Engineering an antibody Fv against a heavy-metal-associated domain

The target was a heavy-metal-associated domain-containing protein from Pseudomonadota.

Target sequence: MQFRIEDMTCGGCVRRVTKAVQSVDPDAVVDADVAGRQVRVSSTAPEAQIVAALEGAGYPPSQGR

Starting Fv, with VH and VL each numbered sequentially: VH: EVQLVQSGAEVKKPGASVKVSCKASGYTFTKYYMHWVRQAPGQGLEWIGYILPYSGRTTYARKFQGRVTMTADTSTSTVYMELSSLRSEDTAVYYCARPRIPTESGFAYWGQGTLVTVSS VL: DVQVTQSPSSLSASVGDRVTITCRSSQSLVDSDGINDLSWYLHKPGKAPQLLIYEASKRASGVPDRFSGSGSGTDFTLTISSLQPEDFATYYCQQGYYLPYTFGQGTKVEIK

Here is the predicted structure of the unmutated complex.
Amino acid sequence: MQFRIEDMTCGGCVRRVTKAVQSVDPDAVVDADVAGRQVRVSSTAPEAQIVAALEGAGYPPSQGR
Amino acid sequence: EVQLVQSGAEVKKPGASVKVSCKASGYTFTKYYMHWVRQAPGQGLEWIGYILPYSGRTTYARKFQGRVTMTADTSTSTVYMELSSLRSEDTAVYYCARPRIPTESGFAYWGQGTLVTVSS
Amino acid sequence: DVQVTQSPSSLSASVGDRVTITCRSSQSLVDSDGINDLSWYLHKPGKAPQLLIYEASKRASGVPDRFSGSGSGTDFTLTISSLQPEDFATYYCQQGYYLPYTFGQGTKVEIK
Repeated sequence: MQFRIEDMTCGGCVRRVTKAVQSVDPDAVVDADVAGRQVRVSSTAPEAQIVAALEGAGYPPSQGR
Repeated sequence: EVQLVQSGAEVKKPGASVKVSCKASGYTFTKYYMHWVRQAPGQGLEWIGYILPYSGRTTYARKFQGRVTMTADTSTSTVYMELSSLRSEDTAVYYCARPRIPTESGFAYWGQGTLVTVSS
Repeated sequence: DVQVTQSPSSLSASVGDRVTITCRSSQSLVDSDGINDLSWYLHKPGKAPQLLIYEASKRASGVPDRFSGSGSGTDFTLTISSLQPEDFATYYCQQGYYLPYTFGQGTKVEIK
């Protein structure tokens, strides 16, 4: 699953996004493109749960995959 | 145990390229960003960039953009850093490093270092 | 790029002394959870750097409790409460919040 995250502008932001995703799925792999404001998530968790965690962390995705 | 084992020292001429390897063991290679840091003689530490072996995605410090290429080989659990158009100021010890867990910024694990000497 | 500047650049001290090193960042390193992405390293010639402190104040595994970190935002301190012979080294702070990650210029701690 792939998300555009406009607020992901820094290295610390990547770790925050990673933490939010891994709070839902500890085994998730978070592949962040900071320059492109995009993240690819490898997870078996429902996308809605991943999106809710990202929103709750202050990194709301602006588009889906 | 986590181990990062780097390739041996290299001597290069200005204008050449060097490719340093970092072989990882003791953890799930694809899940962790691998960072590269260097130290020139008499200088401090300098961050070069990182790669995520899962996808091959890289981020480089602007200073090295255009001269550095990082790649990963998941079949051998090895990361490579290639630096081109070498200059004498690129003489340094090059380290691979990674954090303890993906959510930490501090580098808990380091390779032993690879001395690259650039001389005419 | 975000700069981190250490003070002092060098110091001489005796075994048993309390040593304090400061690190100042050109931008705040605190995130929205209150986490400061500031790390401290010990570095000896011929060896890889050793992580001492991460997130400004947390000791890395196996690091003696004489090492402590403090500070938030832009101003950070590493304290060695009672300097030991093995502590003579160069110390670096590192910000890991903004890309590119940057290190301080180093503080060399020498035996008096």

Every structure and binding effect described here was predicted by computation, not measured.

The first candidate introduced VL S32→R + VL Y98→G into the starting design, which served as the reference. The serine had hydrogen-bonded to target R16, and the tyrosine had grazed target C10. The predicted interaction was neither stronger nor weaker, so the reference was kept. The arginine lay against target R16 and Y59 and bonded to the backbone of target G58. These gains may have been offset by repulsion from R16 and the loss of backbone hydrogen bonds to target V30 and G11.

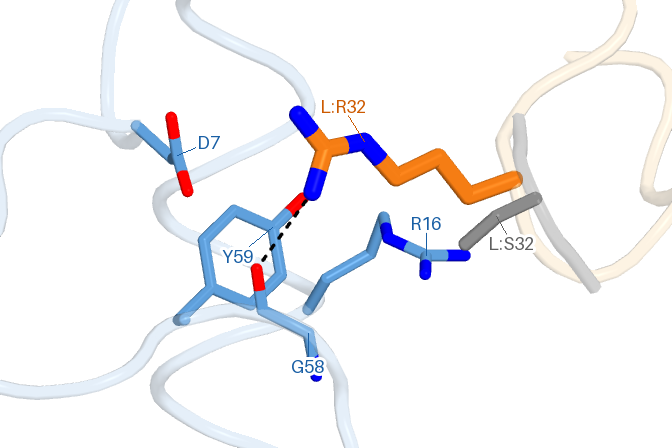
VL S32→R near target R16, G58 and Y59, with the old side chain gray, the new one orange and target residues blue. Throughout, dashed lines are the polar contacts of just the one model drawn; a bond that most other predictions lack is treated as absent in the text.

In VH S55→A + VL G96→I, the serine had hydrogen-bonded to target D31, and the glycine backbone to target R15. The pair strongly disfavored predicted binding. No reliable complex emerged, so a lost hydroxyl and crowding near R15 remained only possible explanations.

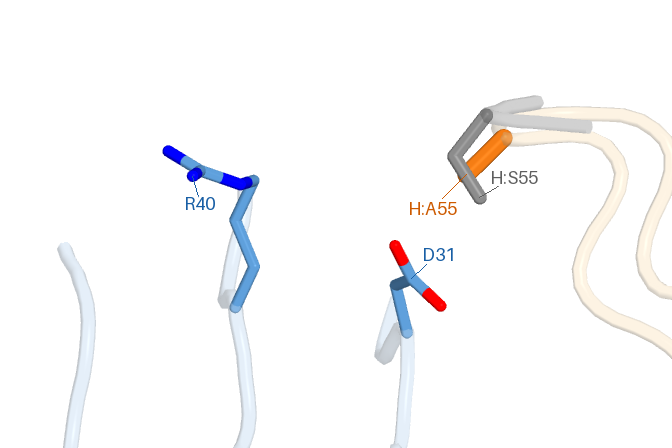
VH S55→A beside target D31 and R40.

VH T103→V + VL Y97→L replaced a threonine resting against target T18 and K19, and a tyrosine that touched target C10 and G12 while pairing its backbone with those of G11 and G12. Predicted association was strongly disfavored relative to the reference. Without a dependable structure, contacts could not explain the loss.

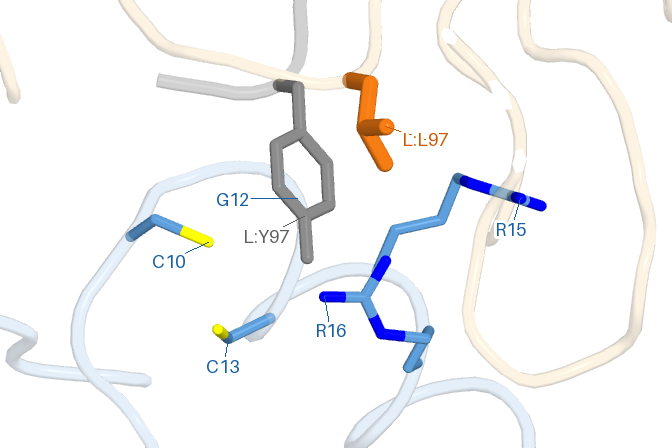
VL Y97→L with target C10, G12, C13, R15 and R16.

Before VH Y54→K + VL D37→R, the tyrosine had touched target V29 and hydrogen-bonded to target S42, while the aspartate had formed a salt bridge with target R15. Of the two designs, the reference was by far the better predicted binder. The candidate could not be placed confidently, but reversing a charge beside R15 plausibly turned attraction into repulsion.

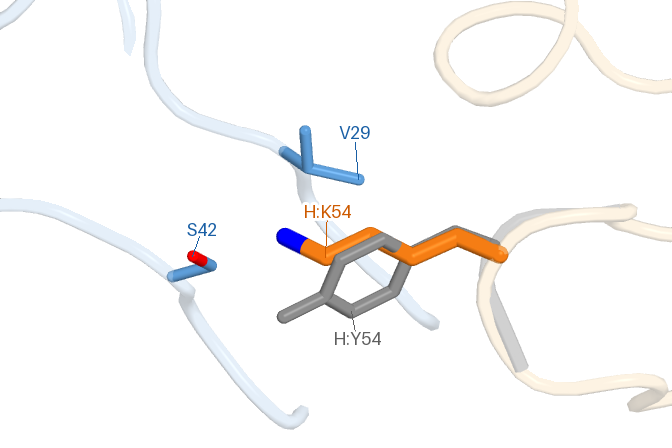
VH Y54→K laid onto the reference pose, near target V29 and S42.

VH P102→Y + VL Y101→D changed a proline that brushed target R15, T18 and Q22, and a tyrosine that lay against target G11 and hydrogen-bonded to R15. The computed interaction became weaker, and its geometry was uncertain. Aspartate, despite its suitable charge, may have been too short to replace the tyrosine.

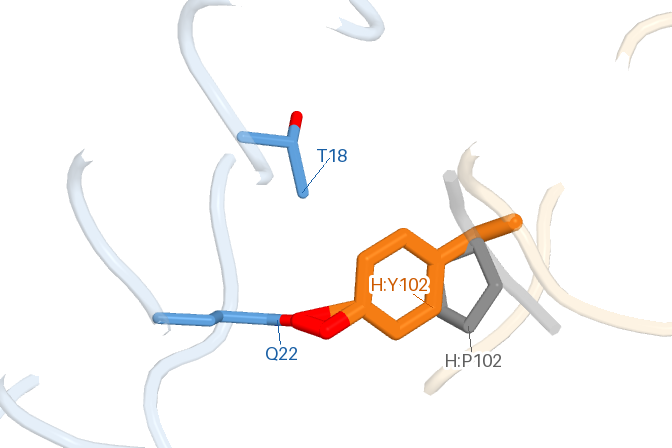
VH P102→Y near target T18 and Q22.

VH T103→Q + VL Y97→Q revisited the residues lying against target T18 and K19 and target C10 and G12, respectively. The pair was predicted to be roughly binding-neutral and was not retained. VH Q103 kept its packing and hydrogen-bonded to target Q22 and R15, while VL Q97 kept the backbone bond to target G12 and reached R16. Losses, including the backbone bond to target G11 and the salt bridge from VL D33 to R16, probably balanced these gains.

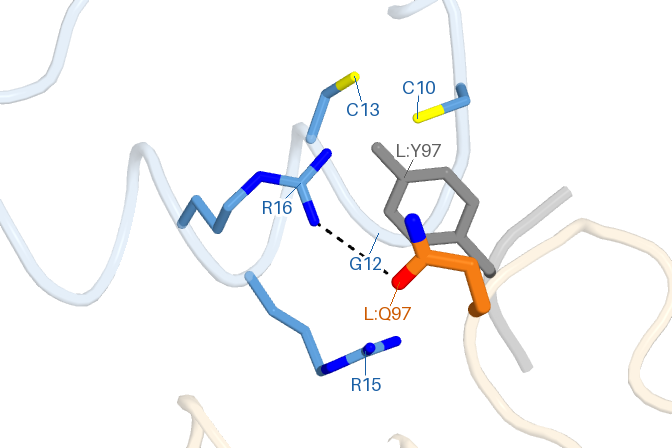
VL Y97→Q with target C10, G12, C13, R15 and R16.

In VH Y33→T + VH E104→G, the tyrosine had hydrogen-bonded to the backbone of target V30 and A32, and the glutamate had only skimmed target R15. Computed association was much less favorable than for the reference. No trustworthy pose resulted. Threonine probably could not reach the target strand, and glycine may have loosened CDR-H3.

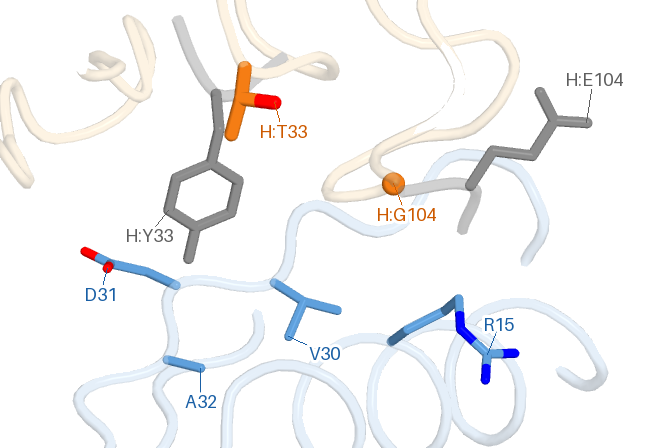
VH Y33→T + VH E104→G with target R15, V30, D31 and A32.

VL S32→K + VL L99→K replaced the serine bonded to target R16 and a leucine nestled against target G11 and V34. The better predicted binder was the reference. The new contacts were unresolved, but since VL position 32 had tolerated arginine, placing a charge at the leucine's nonpolar contact seemed the likelier cause.

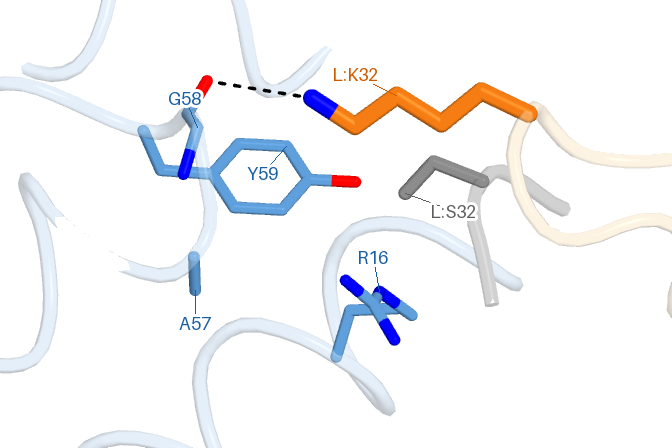
VL S32→K near target R16, A57, G58 and Y59.

VH P99→N + VH T103→V altered a proline with no persistent target contact and the threonine beside target T18 and K19. The modelled interaction was weaker, with no reliable pose. Both candidates carrying VH V103 had lost ground, hinting that polarity mattered there, although neither tested the valine alone.

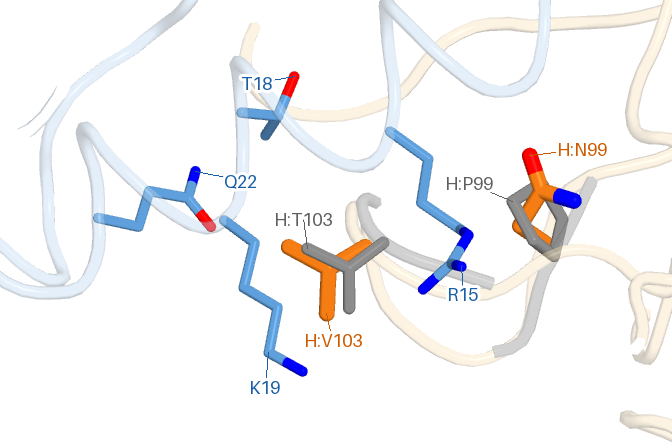
VH P99→N + VH T103→V with target R15, T18, K19 and Q22.

VH Y33→W + VL S32→D exchanged the tyrosine bonded to target V30 and A32 and the serine bonded to target R16. The substitutions were about neutral for predicted binding, and the reference stood. Both new residues made only glancing contact with those partners. The contacts did not explain why losing the hydrogen bonds cost so little.

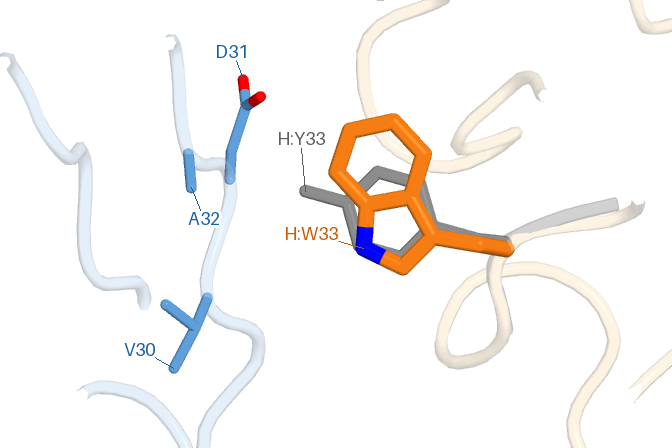
VH Y33→W beside target V30, D31 and A32.

In VH R57→Y + VL L99→I, the arginine had formed salt bridges with target D31 and D33, close to the like-charged target R40, and the leucine had touched target G11 and V34. Predicted association was disfavored relative to the reference. The pose was uncertain, but removing the charge facing the aspartates offered one explanation, and altered branching at VL position 99 another.

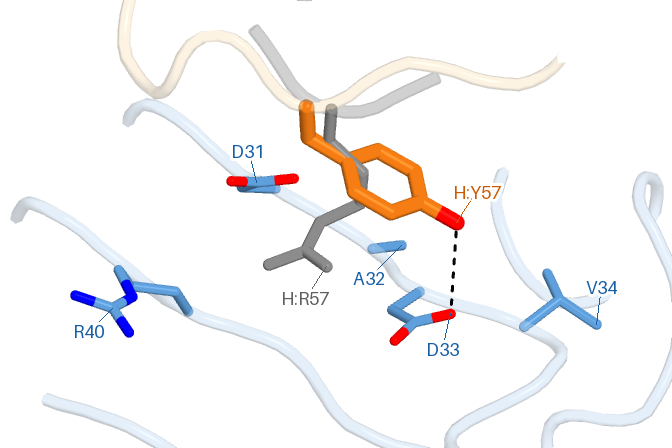
VH R57→Y with target D31, D33, V34 and R40.

VH P99→E + VL Y97→L replaced the proline that lacked a steady partner and the tyrosine that met target C10, G11 and G12. Of the two designs, the candidate was by far the better predicted binder, and it became the reference. VH E99 formed a salt bridge with target R15, while VL L97 preserved the backbone bonds to G11 and G12. Nearby, VH T103 gained a backbone hydrogen bond to target R16, VL Y98 settled against target C10, and VL S32 switched its bond from target R16 to Y59. The salt bridge was the likeliest source of the gain, since the leucine had also appeared in a poor candidate, but neither substitution was isolated.

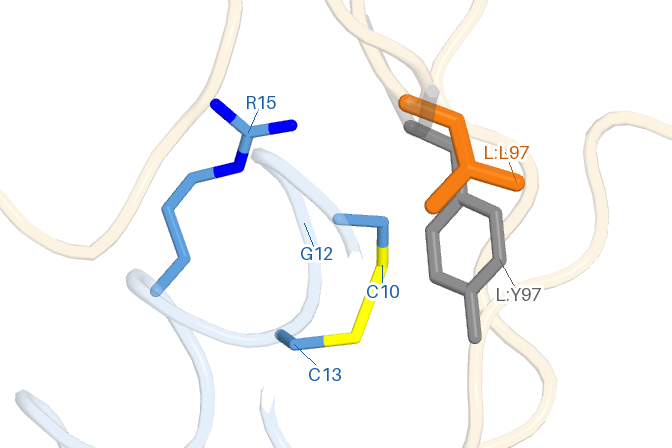
VL Y97→L with target C10, G12, C13 and R15.

VH Y54→L + VH I101→T changed the tyrosine contacting target V29 and S42 and an isoleucine with no lasting target contact. Relative to the new reference, the predicted interaction was stronger, and both substitutions were carried forward. VH L54 lay against V29, now joined by VH L52, while VH T101 still had no steady partner. Closer aliphatic packing may have outweighed losing the S42 hydrogen bond and the bridge from VH R57 to target D33, though the threonine could have acted indirectly.

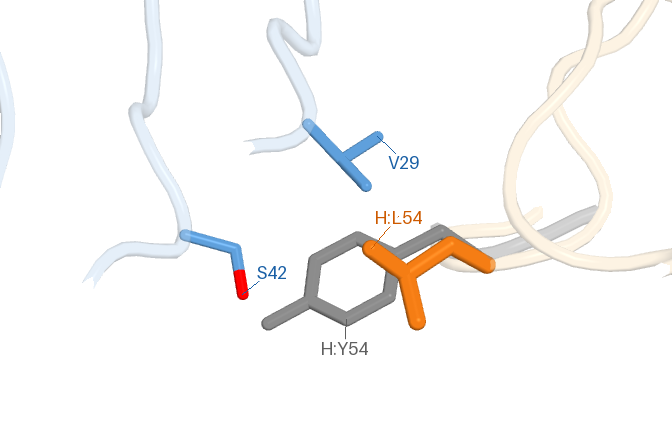
VH Y54→L beside target V29 and S42.

In VH P102→W + VH E104→K, both original residues had grazed target R15, and the proline also target T18 and Q22. The pair strongly disfavored computed binding and gave no credible complex. A bulky ring may have distorted CDR-H3, or lysine may have been repelled by the basic target helix.

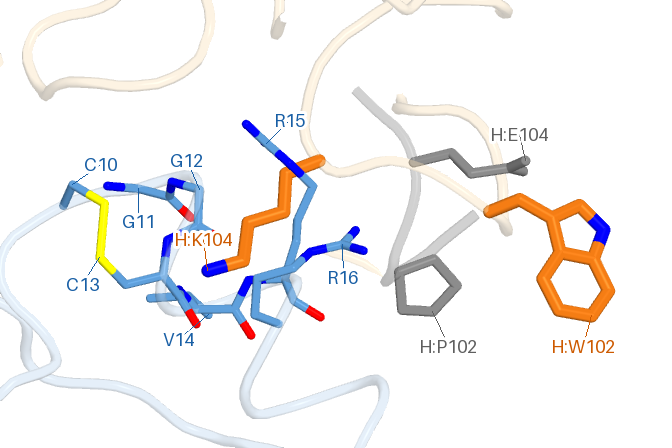
VH P102→W + VH E104→K laid onto the reference pose, with target residues C10 through R16.

VL G96→R + VL L97→D altered neighbors whose backbones had bonded to target R15 and to target G11 and G12, respectively. Predicted association was far less favorable than for the reference, and the contacts could not be established. As with the earlier isoleucine, a large side chain in place of VL G96 may have disturbed the loop's close approach.

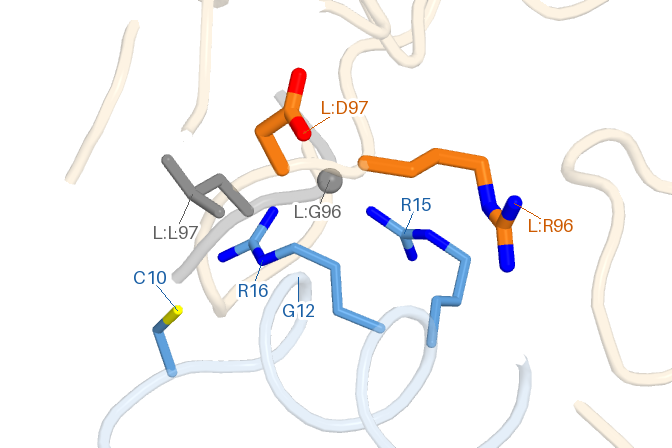
VL G96→R + VL L97→D with target C10, G12, R15 and R16.

Before VH L52→Y + VH E99→S, the leucine had rested against target V29 and D31, and the glutamate had paired with target R15. The reference was much the better predicted binder. No dependable structure emerged, but serine could not supply the salt bridge, and tyrosine may have crowded the target strand.

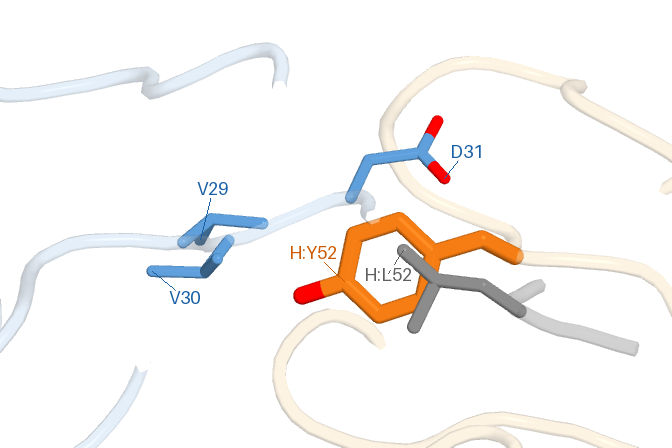
VH L52→Y beside target V29, V30 and D31.

VH S105→D + VL Y101→L replaced a serine lying against target R15 and the tyrosine that bonded to R15 and touched target G11. The predicted interaction became much weaker, with no settled pose. Losing the tyrosine's reach and hydroxyl would fit both replacements tried there, although the added aspartate might also have fitted poorly.

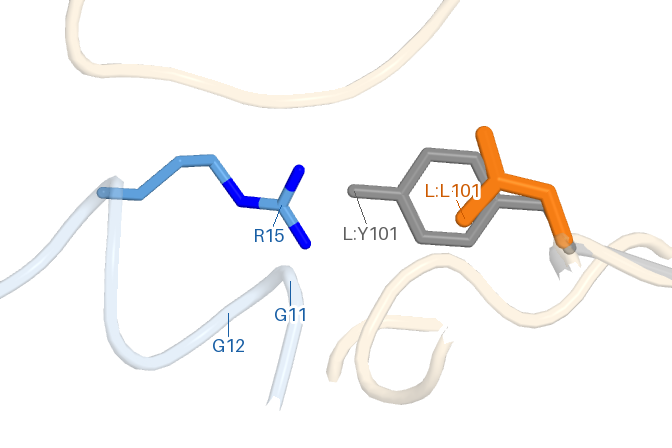
VL Y101→L laid onto the reference pose, with target G11, G12 and R15.

The best design overall carried VH Y54→L + VH P99→E + VH I101→T + VL Y97→L. It was predicted to bind far better than the starting Fv, and its interface was modelled with moderate confidence.

Final sequence: VH: EVQLVQSGAEVKKPGASVKVSCKASGYTFTKYYMHWVRQAPGQGLEWIGYILPLSGRTTYARKFQGRVTMTADTSTSTVYMELSSLRSEDTAVYYCARERTPTESGFAYWGQGTLVTVSS VL: DVQVTQSPSSLSASVGDRVTITCRSSQSLVDSDGINDLSWYLHKPGKAPQLLIYEASKRASGVPDRFSGSGSGTDFTLTISSLQPEDFATYYCQQGLYLPYTFGQGTKVEIK

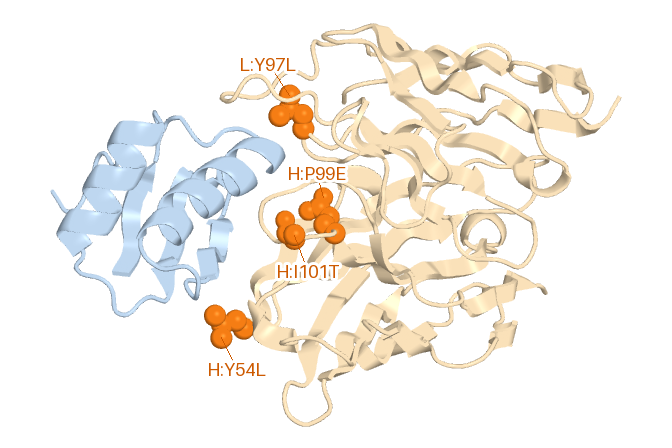
The final complex, with the target pale blue, the binder pale orange and the substituted side chains as orange spheres.

The predictions favored acidic side chains facing the target's basic helix: VH E99 and VL D37 at R15, VL D31 at R16, and VL D33 at R16 and K19. Around them, they favored glycine at VL 96, tyrosine at VL 101, leucine at VL 99 and a polar residue at VH 103. VL 97 held target G11 and G12 through its backbone and did not need an aromatic ring. Along the target strand, the preferred arrangement had leucines at VH 52 and 54 against V29, an aromatic residue at VH 33 beside V30 and A32, and VH S55 and R57 as partners for target D31.

Because substitutions always came in pairs, these individual preferences remained inferences. With that caution, the predictions argued against positive charge near target R15, bulky residues at VL 96 or VH 102, charge at VL 99, and removal of the side chains that bonded to target R15 and D31.